Designing a minibinder against a winged helix-turn-helix regulator

The surface covered by the binder combined a helical face, a pair of strands and the adjoining loops of a winged helix-turn-helix transcriptional regulator from Undibacterium. The binder was a helical protein of 94 residues. All structures and outcomes described here came from computation, not from experiment.

Target sequence, possibly a single domain of the protein: MCRSVQDDSDLAYVALAKHFAMLAEPTRLRILYLLRDQELNVGALAQQCHCSQANISRHLHALTQHGMLRREARGNTVYYQAMDSSVYVLCTLACDKLSQQSQQQAALFGAVRPGAD

Starting binder sequence: GAFDFIDEFIDIIKDDLTKEQRKKAKKYLKDNPKEFLDFIKDLVEEADDDEDDEDIGDLLQFYIQNHAGFDVKFSSKAKAKLATFARNVAKALA

Folding the sequences together gives this model.
């Protein structure tokens, strides 16, 4: 039996890595973005993401199983929404960083003098 | 035809459904047979290499929950049969 004090820390890093891996998919990010301030069913998500319902259902199932989405039945259909705002905080931080990189590249490109390397 | 596939699908999951749920599911699927079969075809054709039989079964459970208006949990035995079923349907539609 392993007696390392670090065993719980290793499980925490595995769990954290799984959380980020769940977000490392463009369609999942688009689904989360669409759900940031509204609730949508599978059909609406498939239409707005330009994906098959099978593809959207895969992503919704994975996100729901991971605890990022919740679902609520309304009549004969199910609506999805974000579980909470935590994912959007992460995405905002990442987008801010990417915007800084893009602005830095644009500023550098615009400041390049003719003939300068 | 399409209705034969729907009857087979309902037969696989019947023990996981109440009589009322079975009636709702059968009605929706027979009213939307092309949508259901297209879903199955896309499900199989778009599967990642590491998806297993339970993943396919989970997605068919999810389809019923999303479209038939009730929550359900299919048994592991039903999900395994659904994976074979889905692959047979997709092959027949190819």
């Amino acid at each position: 039996m392993c007696r390392s004090v670090q065993d719980d820390s290793d499980l925490a890093y595995v769990a954290l890595a799984k959380h980020f891996a769940m977000l490392a998919e463009p369609t999942r990010l688009r689904i989360l973005y669409l759900l940031r301030d509204q609730e949508l069913n599978v059909g609406a998500l498939a239409q707005q993401c330009h994906c098959s319902q099978a593809n959207i259902s895969r992503h919704l199932h994975a996100l729901t199983q991971h605890g990022m989405l919740r679902r609520e039945a309304r009549g004969n259909t199910v609506y999805y929404q974000a579980m909470d705002s935590s994912v959007y905080v992460l995405c905002t931080l990442a987008c801010d960083k990417l915007s800084q990189q893009s602005q830095q590249q644009a500023a550098l490109f615009g400041a390049v003098r003719p003939g300068a390397d | 035809g399409a209705f034969d596939f729907i009857d087979e699908f309902i037969d696989i999951i019947k023990d996981d459904l109440t009589k009322e749920q079975r009636k709702k599911a059968k009605k929706y699927l027979k009213d939307n047979p092309k949508e259901f079969l297209d879903f199955i075809k896309d499900l199989v054709e778009e599967a990642d290499d590491d998806e297993d039989d339970e993943d396919i079964g989970d997605l068919l459970q999810f389809y019923i929950q999303n479209h038939a208006g009730f929550d359900v949990k299919f048994s592991s035995k039903a999900k395994a049969k659904l994976a074979t079923f889905a692959r047979n349907v997709a092959k027949a539609l190819a």

The helical part of the target site included Q53, A54, S57, R58 and H61, with S52 in a loop just before them. The strands supplied R71, T77, V78 and Y80, and a loop between them held N76. The binder faced this surface mainly with its third and fourth helices. Each design changed the parent, meaning the best binder so far, and was compared with it.

The first design made the change Y63F in the fourth helix, where the tyrosine had no steady contact with the target. The predicted hold on the target remained about as it was. The phenylalanine found no partner either, and although binder L59 lost contact with target H61, the hydroxyl appeared dispensable in this parent.

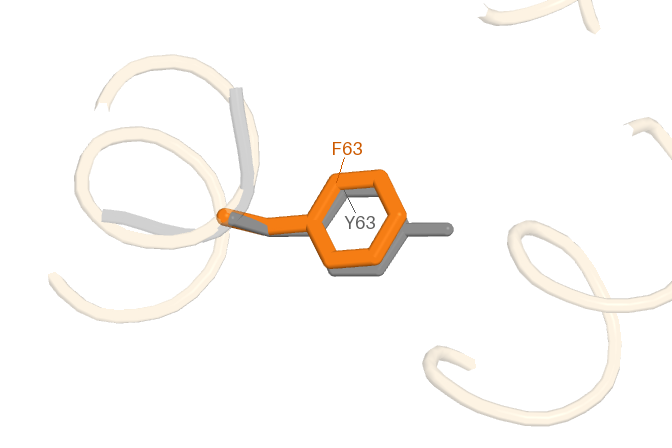
The Y63F site, with the old side chain in gray and the new one in orange; target residues, blue in these close-ups, are too distant to appear here. Here and below, any dashes link polar atoms that lie close in one sampled model; the text counts only contacts that most of the models share.

The next design combined E51L and A68G. Binder E51, in the loop between the third and fourth helices, lay against target R58 and formed a salt bridge with it, while binder A68 grazed target N76. Together the changes brought a large predicted loss of binding, and the complex could no longer be modelled reliably. Leucine cannot pair with a charge and glycine tends to destabilize a helix, so either could have been responsible.

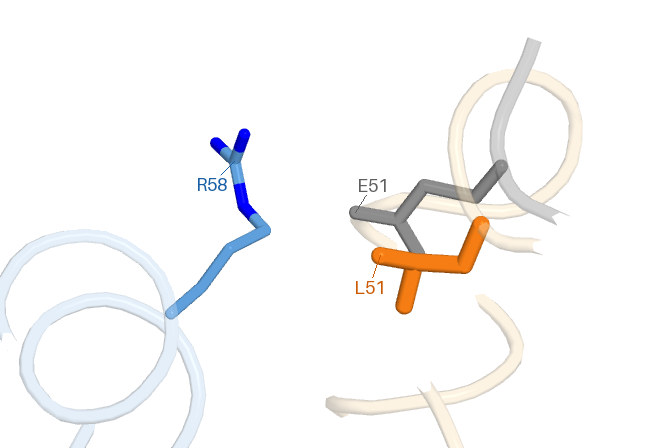
The E51L change beside target R58.

E46F replaced a glutamate in the third helix that was hydrogen-bonded to target S52. In the prediction, this seemed to hurt binding severely. No dependable placement of the binder emerged, leaving no new contacts to inspect. A bulky, nonpolar ring may have been hard to accommodate at this polar edge of the site.

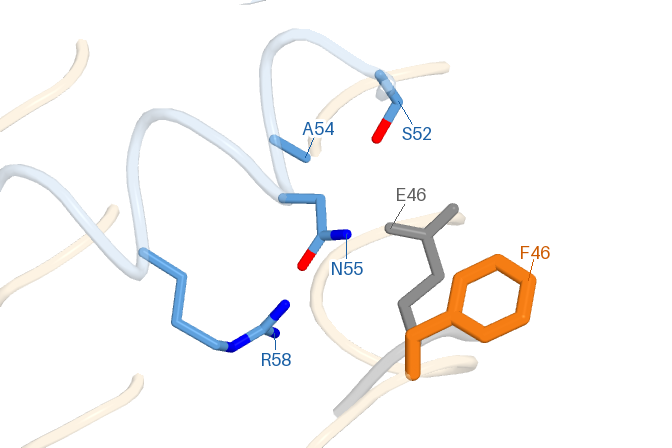
The E46F change with target S52, A54, N55 and R58.

L43Y altered the same helix, at a leucine involved in a backbone hydrogen bond with target R58. The variant was expected to fall far short of the parent in binding, and its position on the target was uncertain. A backbone bond does not require a particular side chain, so the likelier problem was that tyrosine did not fit the space occupied by leucine.

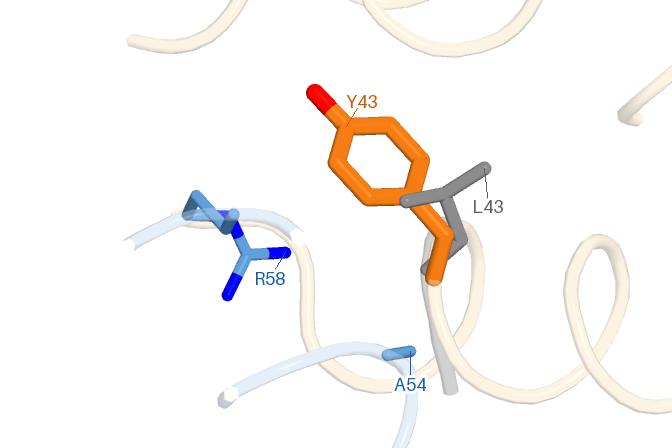
The L43Y change with target A54 and R58.

L43F put phenylalanine in place of that same leucine beside target R58. The model indicated greatly impaired binding, again without a trustworthy arrangement of the two proteins. Because phenylalanine lacks the hydroxyl of tyrosine, the shared aromatic ring was the more plausible obstacle.

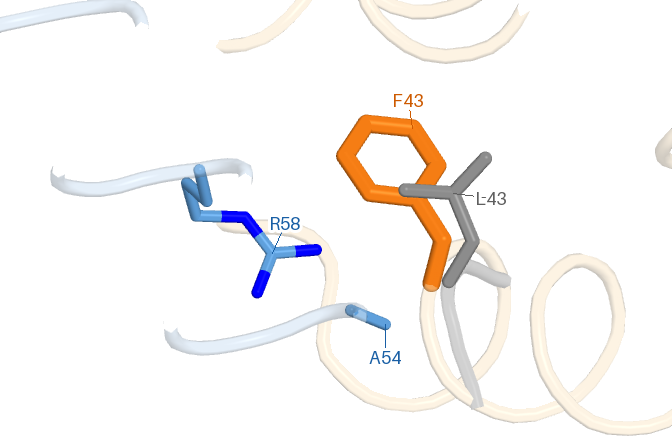
The L43F change with target A54 and R58.

N66D changed an asparagine in the fourth helix that rested against target V42 and hydrogen-bonded to target R71 and Y80. The predicted effect on affinity was beneficial, and this design became the parent. The aspartate kept the V42 contact and the bond to Y80, lay against Y80 as well, and formed a salt bridge with R71. Nearby, binder F62 gained contact with target R71, while binder L59 lost contact with target H61. Aspartate is almost the same shape as asparagine, so it probably added attraction to the arginine without upsetting the fit.

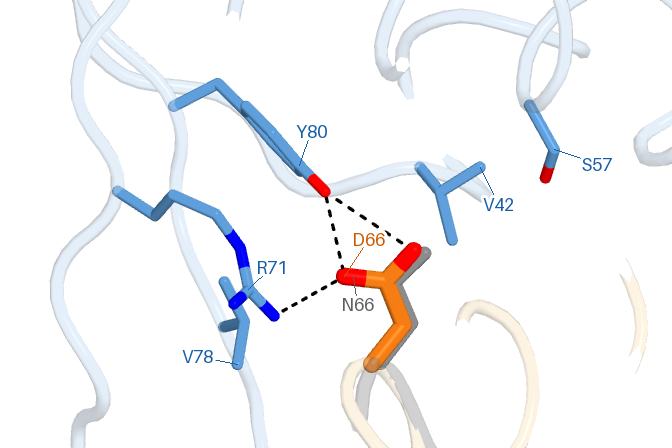
The N66D change among target V42, S57, R71, V78 and Y80.

E35Y replaced a glutamate in the third helix that had no lasting contact with the target. The modelled hold became looser than that of the parent. The tyrosine made no lasting contact either, so the contacts did not explain the loss.

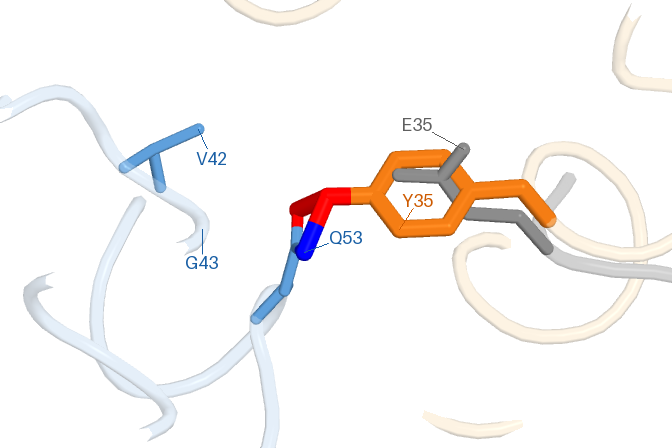
The E35Y change with target V42, G43 and Q53.

D48P and Q65E were then introduced together. Binder D48, in the loop after the third helix, had no steady partner, and binder Q65, in the fourth helix, only brushed target R71 and V78. The result was a predicted improvement in binding, and both changes were carried forward. The proline settled against target R58, and the glutamate formed a salt bridge with target R71. Binder L59 regained target H61 and binder F62 reached target T64. In exchange, binder D71 lost its salt bridge to target R71, and binder E51 no longer lay against target R58, though their salt bridge remained. Proline may have stiffened the loop, and glutamate may have offered the arginine a better-placed charge, but their contributions could not be separated.

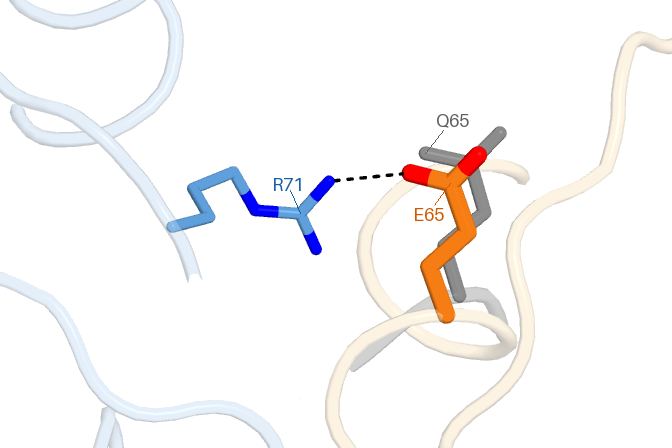
The Q65E change beside target R71.

Another design paired E51W with L59N. Binder E51 held its salt bridge to target R58, and binder L59, in the fourth helix, leaned on target R58 and H61. In the model, the pair seemed to hurt binding. Tryptophan lay against R58 but could not pair with its charge, and asparagine made only glancing contact with target A54 and R58. The backbone bond between binder L43 and target R58 disappeared, as did the contact of binder F62 with target T64. The missing charge, the lost nonpolar surface, or both could have accounted for the result.

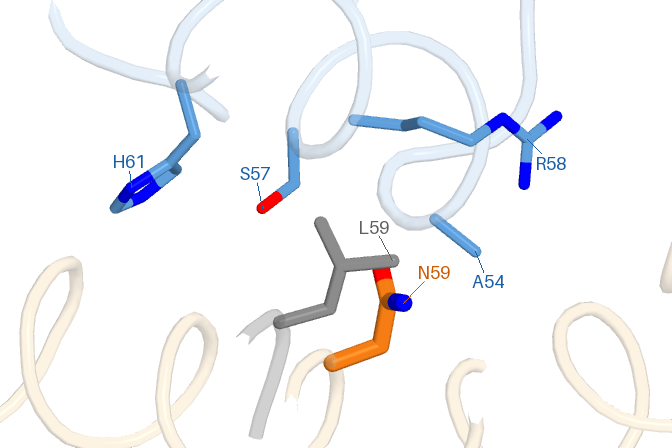
The L59N change with target A54, S57, R58 and H61.

L43Y was next made in the current parent, where the leucine touched target A54 in addition to its backbone bond with target R58. The variant was expected to bind far less well than the parent, and no reliable complex was obtained. The changes accumulated elsewhere had apparently made no room for a ring here.

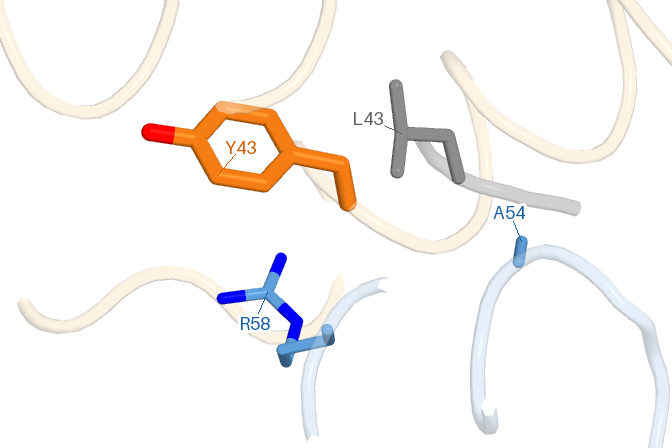
The L43Y change in the updated parent, with target A54 and R58.

A68T replaced the alanine in the fourth helix that lightly touched target N76. The model indicated greatly improved binding, and this design became the parent. The backbone of T68 formed a hydrogen bond with the backbone of N76, and binder Y63 came to rest on target Q53. Since the new bond joined main-chain atoms, threonine probably acted indirectly, perhaps because its branched side chain favored a local shape that met the target loop.

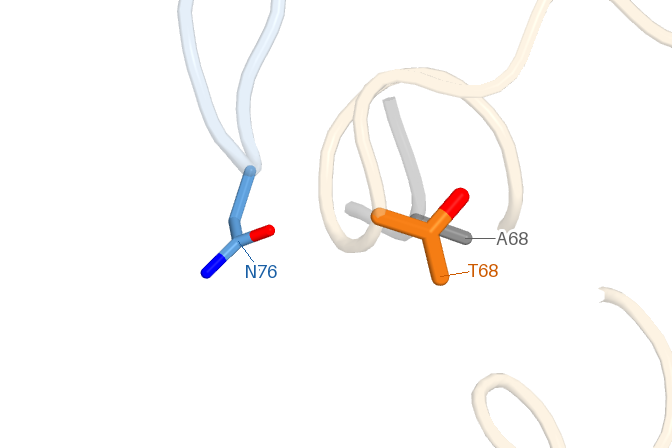
The A68T change beside target N76.

E51R and L59R were made together, replacing the glutamate paired with target R58 and the leucine lying against target S57, R58 and H61. The predicted effect on affinity was strongly detrimental. Binder R51 had no steady contact, and binder R59 pressed against target R58, bringing like charges close. Binder L43 lost its contacts with target A54 and R58, and binder F39 lost target S57, although binder K24 reached target N76. Exchanging attraction for repulsion around R58 was a likely cause, but neither change could be blamed individually.

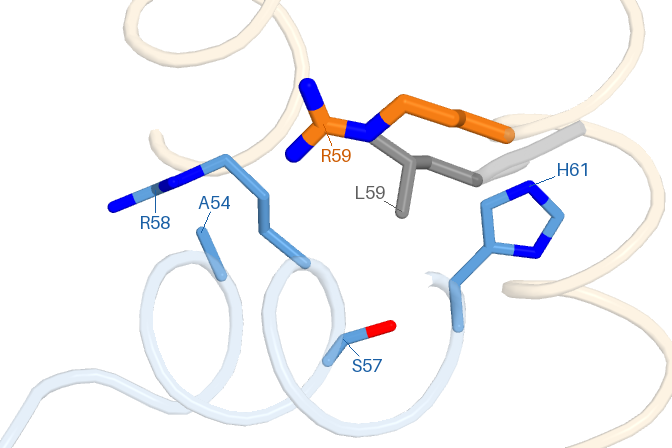
The L59R change with target A54, S57, R58 and H61.

I10M changed a residue in the first helix that made no steady target contact. The computed hold on the target stayed about the same, and the parent was retained. Methionine also stayed clear of the target, and one hydrophobic side chain presumably substituted adequately for another.

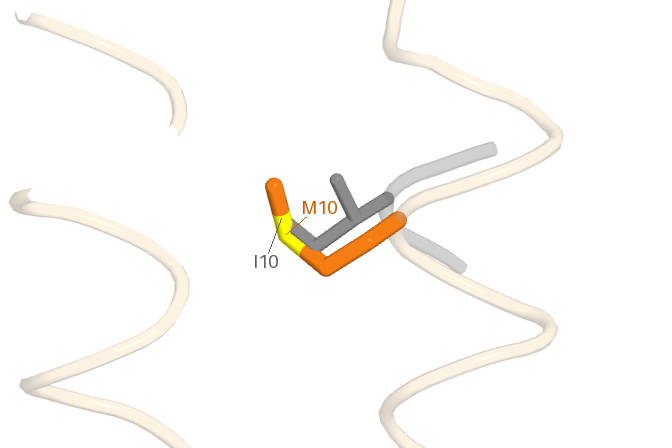
The I10M site, with no target residue near enough to be drawn.

K81Q removed a positive charge from the fifth helix, at a lysine with no target partner. No appreciable change in binding was predicted. The glutamine had no partner either, suggesting that this charge was too remote to matter.

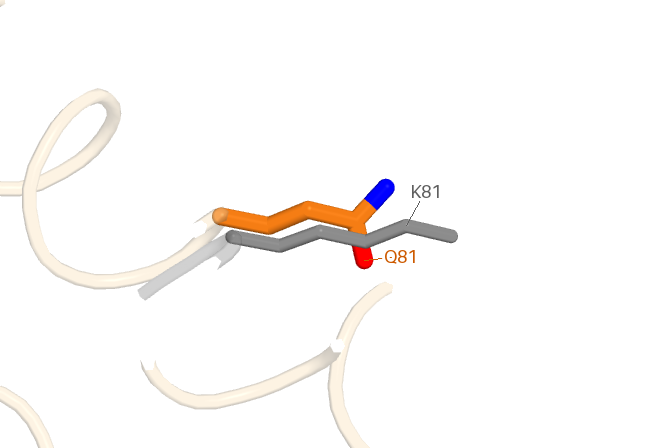
The K81Q site, with no target residue within drawing distance.

F3D in the first helix was combined with D55E in the fourth, where neither original residue steadily touched the target. The pair seemed not to matter for predicted binding and was not kept. Both new residues likewise lacked contacts, which suggested that an added negative charge offered little without a partner.

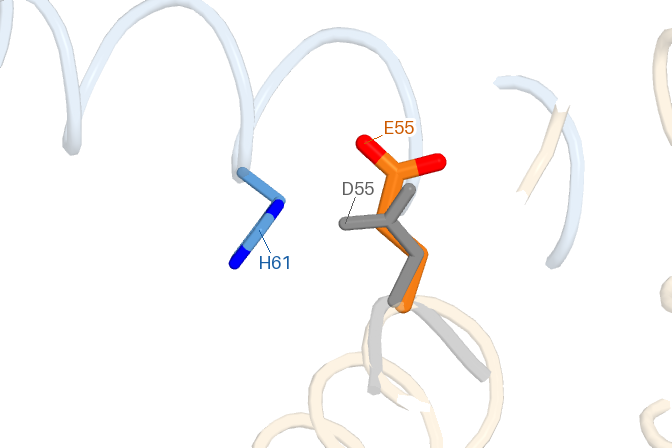
The D55E change with target H61.

E46S shortened the third-helix glutamate that was hydrogen-bonded to target S52. The variant was expected to roughly equal the parent in binding, so the parent stood. Serine formed a hydrogen bond with target R58 instead. Set beside E46F, this suggested that the glutamate itself was replaceable, and that the earlier difficulty lay in the size or nonpolar character of the ring.

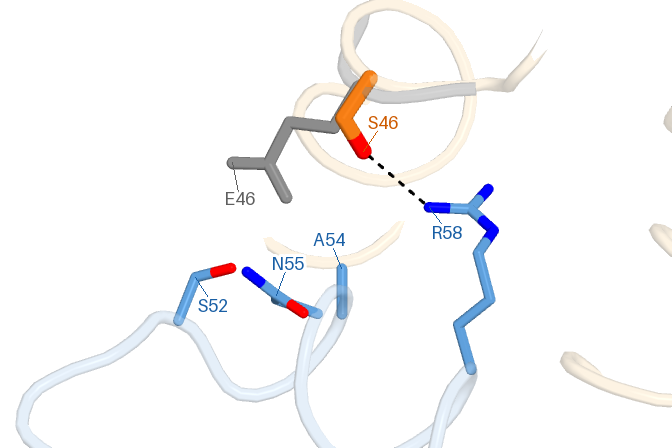
The E46S change with target S52, A54, N55 and R58.

The best design overall carried D48P, Q65E, N66D and A68T. It was predicted to bind far better than the starting binder, with a confidently modelled interface.

Final binder sequence: GAFDFIDEFIDIIKDDLTKEQRKKAKKYLKDNPKEFLDFIKDLVEEAPDDEDDEDIGDLLQFYIEDHTGFDVKFSSKAKAKLATFARNVAKALA

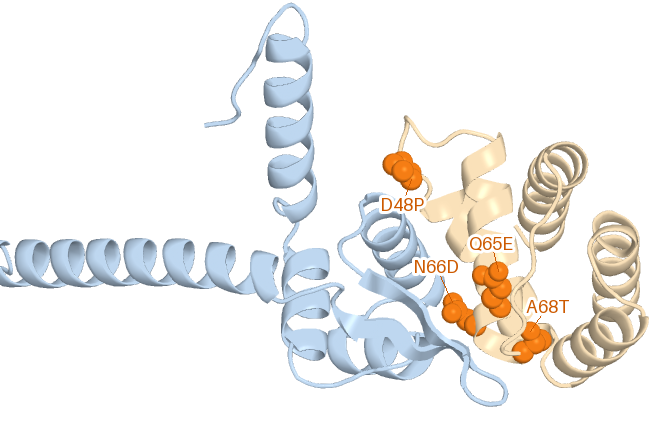
The final complex, with the target in pale blue, the binder in pale orange and the side chains that differ from the start as orange spheres.

For this target, the predictions favored acidic side chains placed directly against its arginines. Binder D66 and E65 paired with target R71, with D66 also bonding to target Y80 and T77, and binder E51 paired with target R58. Between these charged sites, binder F39, L43, L59 and F62 supplied nonpolar surface to the target's helical face, while P48 lay against target R58. Threonine was favored at binder position 68, where the backbone met target N76, and position 46 accepted either glutamate or serine. The evidence was firmest for D66 and T68, since positions 48, 51, 59 and 65 were changed only in pairs and positions 39 and 62 were never varied.

The predictions argued against aromatic rings at binder positions 43 and 46, tyrosine at position 35, and giving up the glutamate at 51 together with the leucine at 59, especially for positive charges near target R58. The changes tried in the first and fifth helices, away from the interface, offered no predicted gain.